# Substitutions in a minibinder against a DUF4351 domain-containing protein

The target is a DUF4351 domain-containing protein from Planctomycetia.

Target sequence: MLESPLIDELVMEKYGDLLTEKTRQAACETAQRAIRTVLETRFGEVPRDLVEEIESVELDDQLQTLTRTAAACPDLDAFRRAVARS

Starting binder: VKKESKDEKIAKKIIKKMAAKQIIPAILNQIETIKILKKQLKKAKKKKKKKKKKGGGGGEDIEELIIRINIAINRLELELIKLIEFLLAIMAIV

Predicted complex (target, then binder):
Amino acid sequence: MLESPLIDELVMEKYGDLLTEKTRQAACETAQRAIRTVLETRFGEVPRDLVEEIESVELDDQLQTLTRTAAACPDLDAFRRAVARS
Amino acid sequence: VKKESKDEKIAKKIIKKMAAKQIIPAILNQIETIKILKKQLKKAKKKKKKKKKKGGGGGEDIEELIIRINIAINRLELELIKLIEFLLAIMAIV
Repeated sequence: MLESPLIDELVMEKYGDLLTEKTRQAACETAQRAIRTVLETRFGEVPRDLVEEIESVELDDQLQTLTRTAAACPDLDAFRRAVARS
Repeated sequence: VKKESKDEKIAKKIIKKMAAKQIIPAILNQIETIKILKKQLKKAKKKKKKKKKKGGGGGEDIEELIIRINIAINRLELELIKLIEFLLAIMAIV
């Protein structure tokens, strides 16, 4: 079968964009779930408003900082203040 | 022997580089989080051992904490494996 080079280029660009977004989503969602898992382990059920705040954080460096805070914070209110500051 | 166009080689390189930039920090973050929880597990086990030596009640609360930490570690380890497999799948497809 003969395929157009222009069509092949367009397909590769489209799949590249899709994979870029899927990879960003996977990294982001994994970090958000890690934060929730740590908080639920330490403090019990996490309030829905706090879950929504965690799910609004998408920057990798902010999520890394919050993951460490979730593991180290003395109580849930301390974590709430950290999320609000991020 | 397959023949790759210049555009296909460039696109594959970009995809692999992007995946590494986005996924590897997440893998490292997950590993560090697991290590922190393992340290907390050791601390809880030591606290349980000290309470048993003193003959105090209340070991049930510490035991429940130990169980919850183990469940969390196992969950994070499974998610770590899935994240690694996701990166490897991208590298194999591209």

Every structure and binding outcome here is a computed prediction, not a measurement.

## Step 1: p.Ile15Asn

Predicted binding to the target under p.Ile15Asn was severely impaired. In the binder's first helix, Ile15 had rested against target Gly16 and Leu19, whereas asparagine reached only Gly16. A glycine leaves room on a helix for a partner's hydrophobic side chain, and a polar amide probably filled that room poorly. Ile15 stayed.

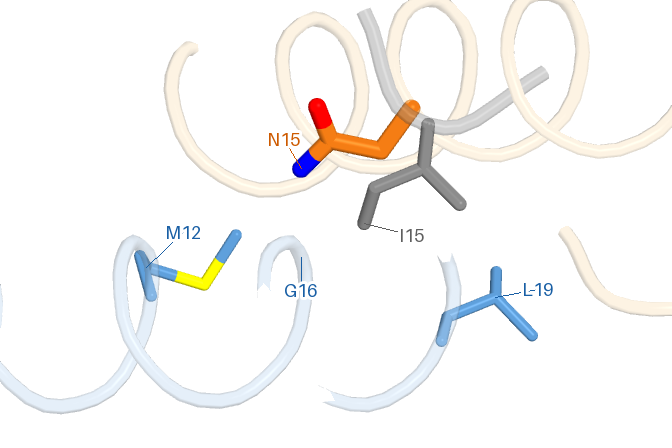
The p.Ile15Asn site with target Met12, Gly16 and Leu19, showing the old side chain in gray, the new one in orange and the target's residues in blue. In every panel, a dashed line is a polar contact in that particular model; only those that persist from model to model count as bonds in the text.

## Step 2: p.Ala11His, p.Ile15Val, p.Arg75Thr and p.Leu83Trp

This set was annotated as strongly affinity-reducing in the prediction. His11 kept alanine's contact with target Met12, and Trp83 extended leucine's reach from target Thr30 to Ala26 and Ala27. However, Val15 and Thr75 had no lasting contacts, binder Ala26 left target Ala27, and binder Asn29 lost its hydrogen bond to target Thr67. The tryptophan may have crowded the first helix, though no single substitution could be blamed. The set was dropped.

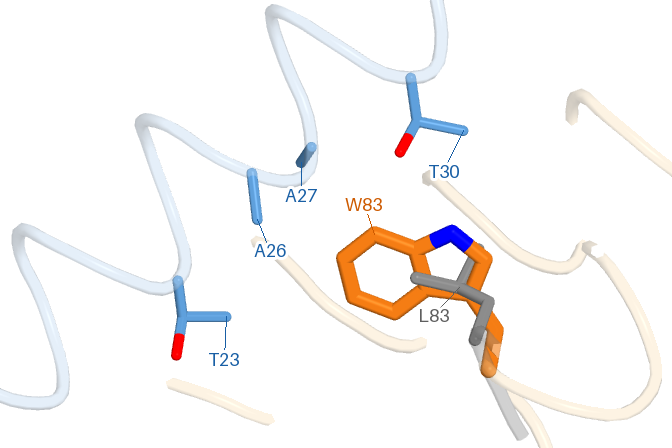
The p.Leu83Trp site with target Thr23, Ala26, Ala27 and Thr30.

## Step 3: p.Asp7Arg

The p.Asp7Arg mutant showed enhanced binding in the model. Asp7, early in the first helix, had placed a negative charge near target Glu9. Arginine lay against that glutamate and formed a salt bridge with it, apparently turning repulsion into attraction. This design became the running best.

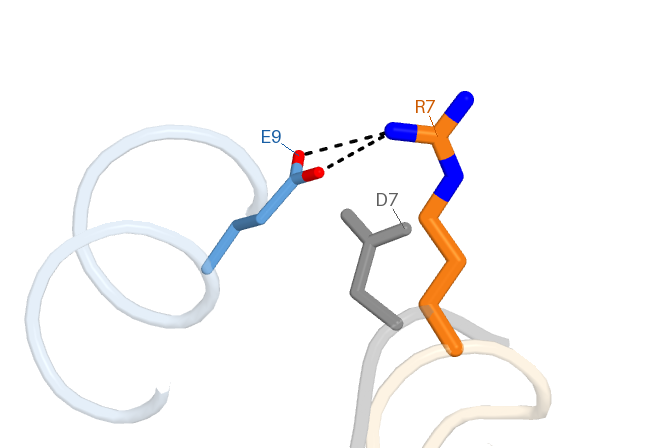
The p.Asp7Arg site with target Glu9.

## Step 4: p.Gln30Thr

With p.Gln30Thr engineered in, the binder was predicted to be a far looser partner. Binder Gln30 had only grazed target Thr30 and Ala34, yet the mutant could not be placed reliably on the target. Such light contacts did not explain the loss, although threonine's β-branched side chain is less suited to a helix. Gln30 was retained.

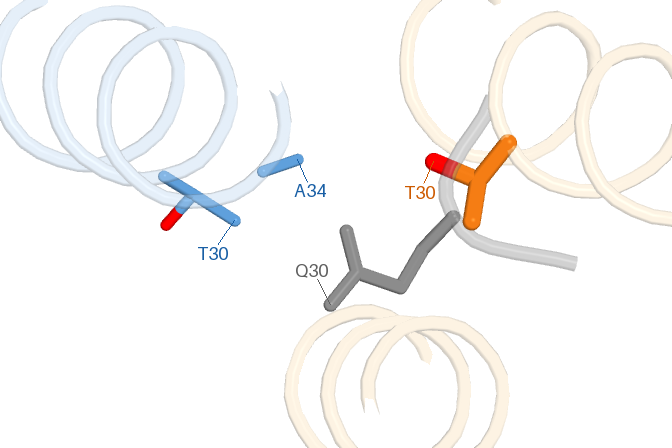
The p.Gln30Thr site with target Thr30 and Ala34.

## Step 5: p.Gln30Met, p.Arg68Met, p.Ala72Ile and p.Arg75His

This mutant was expected to bind much less avidly than the running best, and its position on the target was uncertain. Besides replacing Gln30, it altered the second helix, where binder Arg68 had hydrogen-bonded to the backbone of target Thr41, and Ala72 and Arg75 had brushed the surface around target Thr37. Methionine cannot supply arginine's hydrogen bond, and isoleucine may have been too bulky, but these effects were not separated. None was kept.

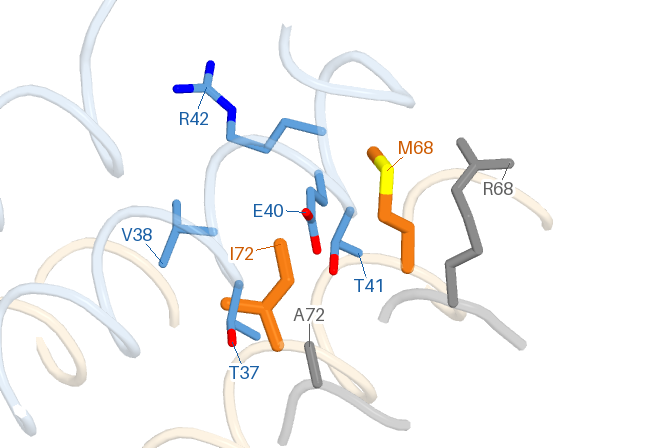
The p.Ala72Ile and p.Arg68Met sites with target Thr37, Val38, Glu40, Thr41 and Arg42.

## Step 6: p.Lys2Glu, p.Gln22Glu, p.Pro25Tyr and p.Thr33Leu

The computed binding call for this group was a large loss, with no dependable model of the complex. Binder Lys2 had made no persistent contact, but Gln22 had lain against target Thr23 and Arg24, Pro25 had skimmed target Asp60 and Gln64, and Thr33 had met target Thr67. Larger side chains at 25 and 33 might have obstructed the fit, though the cause remained open. The running best was unchanged.

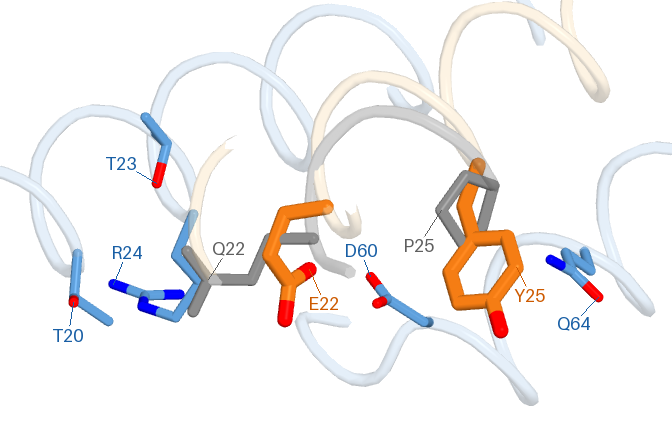
The p.Gln22Glu and p.Pro25Tyr sites with target Thr20, Thr23, Arg24, Asp60 and Gln64.

## Step 7: p.Ala19Pro, p.Gln22Leu, p.Ile36Val and p.Ile69Val

Modelled binding under these substitutions was greatly impaired. Leu22 still met target Thr23 and Arg24, Val36 still met target Ala71, and Pro19 pressed against target Leu19 and Thr23, where alanine had only brushed Thr23. Val69 loosened isoleucine's hold on target Thr41. Elsewhere, binder Ile15 shifted from target Leu19 toward Met12, and binder Ala26 left target Ala27. Proline may have distorted the first helix, outweighing the contacts gained, but it was not tested alone. The set was discarded.

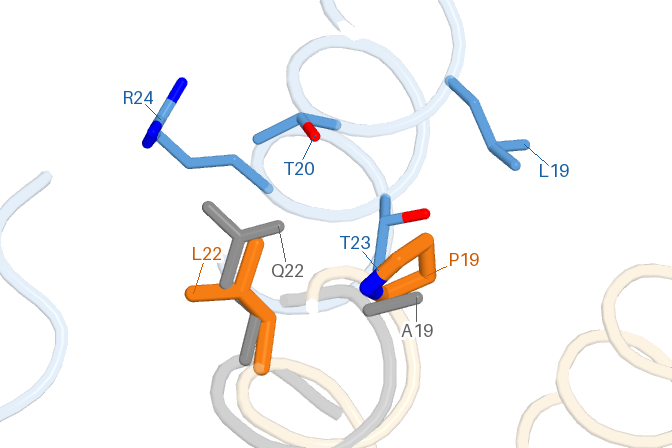
The p.Gln22Leu and p.Ala19Pro sites with target Leu19, Thr20, Thr23 and Arg24.

## Step 8: p.Arg68Tyr, p.Ala72Lys, p.Glu79Lys and p.Phe86Asn

The predicted annotation for these second-helix substitutions was sharply affinity-reducing, and no trustworthy binding geometry emerged. Binder Glu79 had formed a salt bridge with target Arg33, so lysine would bring like charges together. Asn86 removed the ring that had covered target Thr23 and Ala26. Tyr68 replaced the arginine bonded to the backbone of target Thr41, and Lys72 added bulk nearby. Any of these could have contributed, and none was adopted.

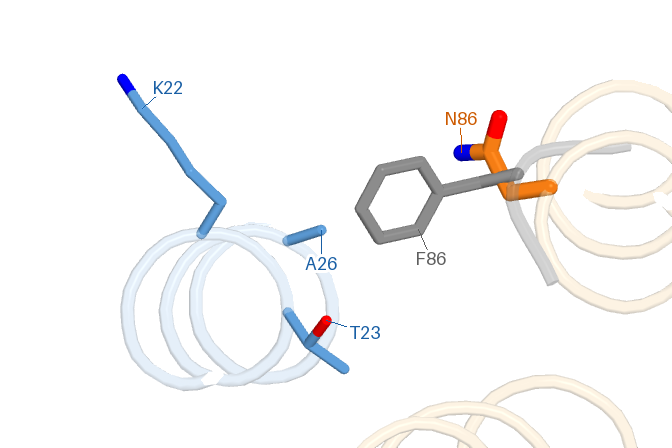
The p.Phe86Asn site with target Lys22, Thr23 and Ala26, the variant being laid onto the earlier design's pose.

## Step 9: p.Arg7Ser

The p.Arg7Ser mutant showed diminished binding in the prediction. Short, uncharged serine lost both the salt bridge and the close contact with target Glu9. Together with step 3, this suggested that arginine contributed an attraction of its own, beyond removing aspartate's repulsion. Arg7 stayed.

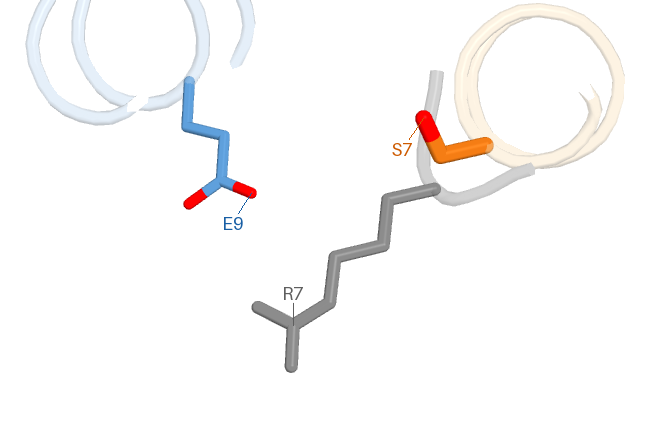
The p.Arg7Ser site with target Glu9.

## Step 10: p.Lys12Met, p.Pro25Gln, p.Glu32Asn and p.Glu79Leu

With this group engineered in, the target was expected to find the binder a much looser partner, and the model settled on no convincing arrangement. Binder Lys12 had touched target Met12, and Pro25 had sat lightly by target Asp60 and Gln64. Binder Glu32 and Glu79 had faced target Arg68 and Arg33, respectively. Neutralizing both acids plausibly weakened their pairing with these arginines, though neither change was isolated. The group was set aside.

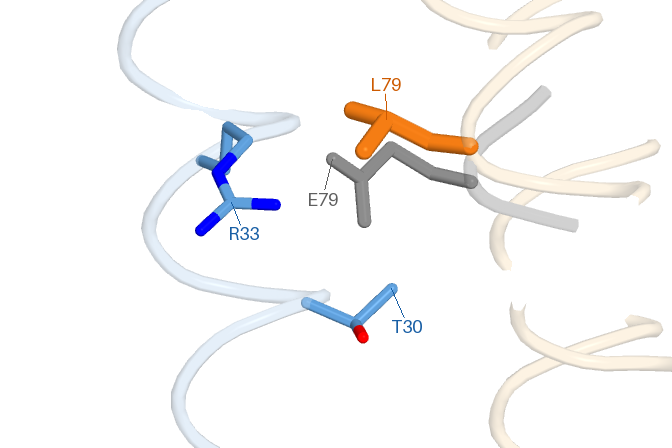
The p.Glu79Leu site with target Thr30 and Arg33.

## Step 11: p.Asn29Leu

The p.Asn29Leu mutant was predicted to bind more avidly than the running best. Binder Asn29 had sat against target Gln64 and Thr67, with a hydrogen bond to the threonine. Leucine gave up that bond but kept both neighbors. Burying a nonpolar side chain against their carbon atoms, along with leucine's preference for helices, probably outweighed the lost bond. Leu29 was carried forward.

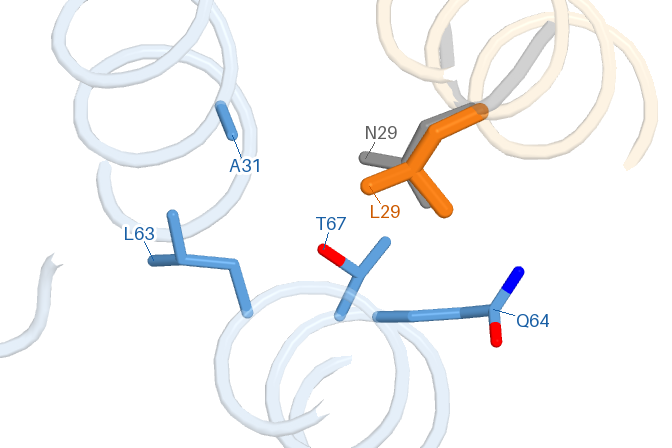
The p.Asn29Leu site with target Ala31, Leu63, Gln64 and Thr67.

## Step 12: p.Glu8Ile, p.Ala20Arg, p.Ala72Gly and p.Val94Leu

The computed binding call for this combination was a gain. Binder Glu8 had been another negative charge near target Glu9, and isoleucine instead settled against target Asp8 and Glu9. Position 20 remained without stable contacts, 72 still skimmed target Thr37 and Thr41, and 94 still grazed target Tyr15 and Leu19. Relief of repulsion at position 8 was the most visible explanation, but it was not tested separately. All four entered the running best.

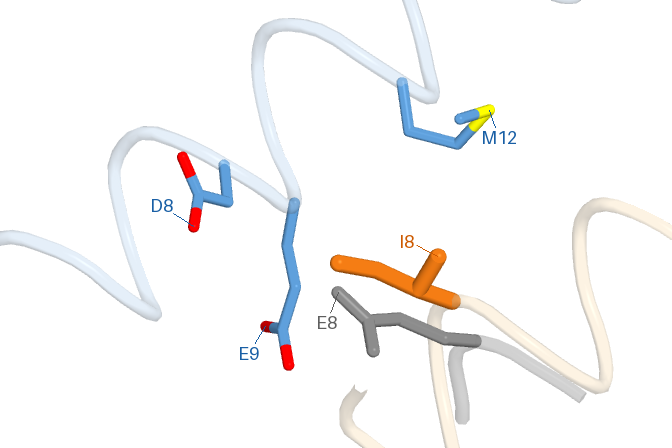
The p.Glu8Ile site with target Asp8, Glu9 and Met12.

## Step 13: p.Ile93Glu

Predicted binding under p.Ile93Glu was essentially preserved. At the end of the second helix, Ile93 had made only glancing contact with target Tyr15, and glutamate formed a hydrogen bond to it. At this peripheral site, water may have competed well enough to cancel any benefit. Ile93 was retained.

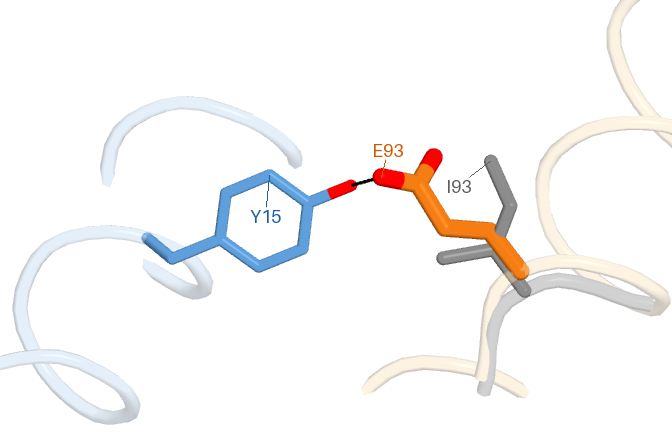
The p.Ile93Glu site with target Tyr15.

## Step 14: p.Ala19Ile

The model's annotation for p.Ala19Ile was strongly affinity-reducing. Isoleucine lost alanine's faint contact with target Thr23, which binder Met18 now touched. Farther away, binder Arg7, Ile8 and Lys12 lost their packing against target Glu9, Asp8 and Met12. The branched side chain seemed to have displaced the start of the helix, consistent with a preference for alanine that proline in step 7 had left unproven. Ala19 stayed.

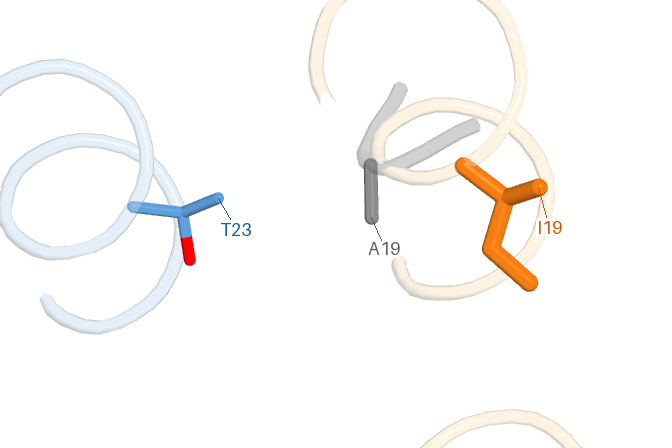
The p.Ala19Ile site with target Thr23.

## Step 15: p.Gln22His

The p.Gln22His mutant had diminished modelled binding. In the running best, binder Gln22 lay against target Thr23 and Arg24, hydrogen-bonding to the former and to the backbone of the latter. Histidine kept only nonbonded contact with Arg24, and binder positions 7, 8 and 12 again lost packing. The rigid ring probably could not reproduce the reach of glutamine's flexible amide. Gln22 was kept.

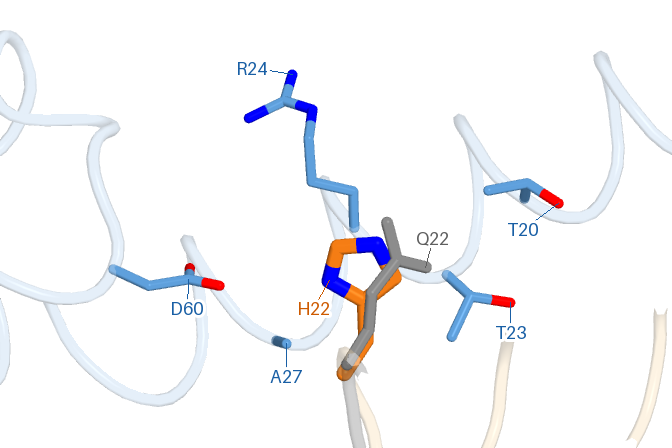
The p.Gln22His site with target Thr20, Thr23, Arg24, Ala27 and Asp60.

## Step 16: p.Gln30Ser

Engineering in p.Gln30Ser was predicted to make the binder a looser partner. Serine lost glutamine's light contacts with target Thr30 and Ala34. Binder Leu29 gained target Arg68, but Gln22 lost both hydrogen bonds and binder Ala26 left target Ala27. Since threonine had also fared poorly, glutamine's length may have helped seat the helix. Gln30 remained.

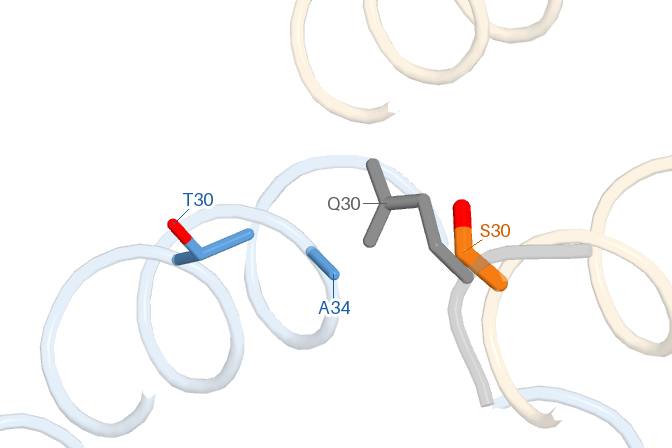
The p.Gln30Ser site with target Thr30 and Ala34.

## The resulting design

The overall best came from step 12 and carried p.Asp7Arg, p.Glu8Ile, p.Ala20Arg, p.Asn29Leu, p.Ala72Gly and p.Val94Leu. It was predicted to bind far better than the starting design, through a confidently modelled interface.

Final binder: VKKESKRIKIAKKIIKKMARKQIIPAILLQIETIKILKKQLKKAKKKKKKKKKKGGGGGEDIEELIIRINIGINRLELELIKLIEFLLAIMAIL

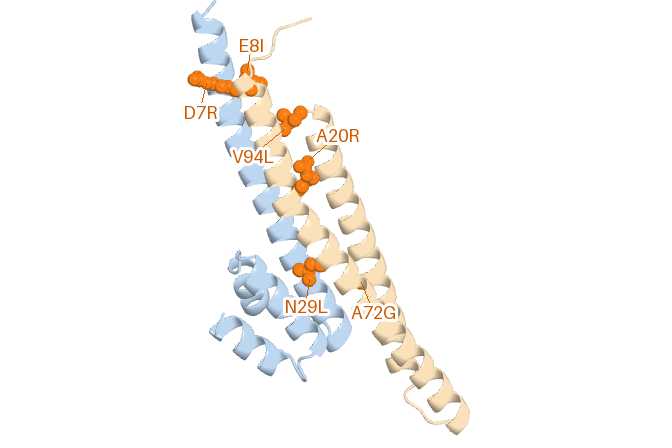
The whole final complex, with the target in pale blue, the binder in pale orange and the side chains that differ from the start as orange spheres.

## What this target wants from a binder

The predictions favored arginine at binder position 7, opposite target Glu9, and a combination with nonpolar Ile8 beside it. Along the first helix they favored hydrophobic Ile15 against target Gly16 and Leu19, small Ala19, the hydrogen-bonding amide of Gln22 at target Thr23 and Arg24, Leu29 against target Gln64 and Thr67, and the long side chain of Gln30.

Other contacts in the final model were tested only in groups or not at all. Binder Glu32, Glu79 and Arg75 formed salt bridges with target Arg68, Arg33 and Glu40, respectively, and binder Arg68 bonded to the backbone of target Thr41. Binder Leu76, Leu83 and Phe86 laid a hydrophobic stripe along the target from Thr37 to Lys22.

The predictions disfavored acidic side chains near target Glu9, asparagine at binder position 15, branched bulk at 19, histidine at 22 and short polar residues at 30. Light contact did not make a position safe to change, and an added hydrogen bond at the edge brought no clear predicted gain.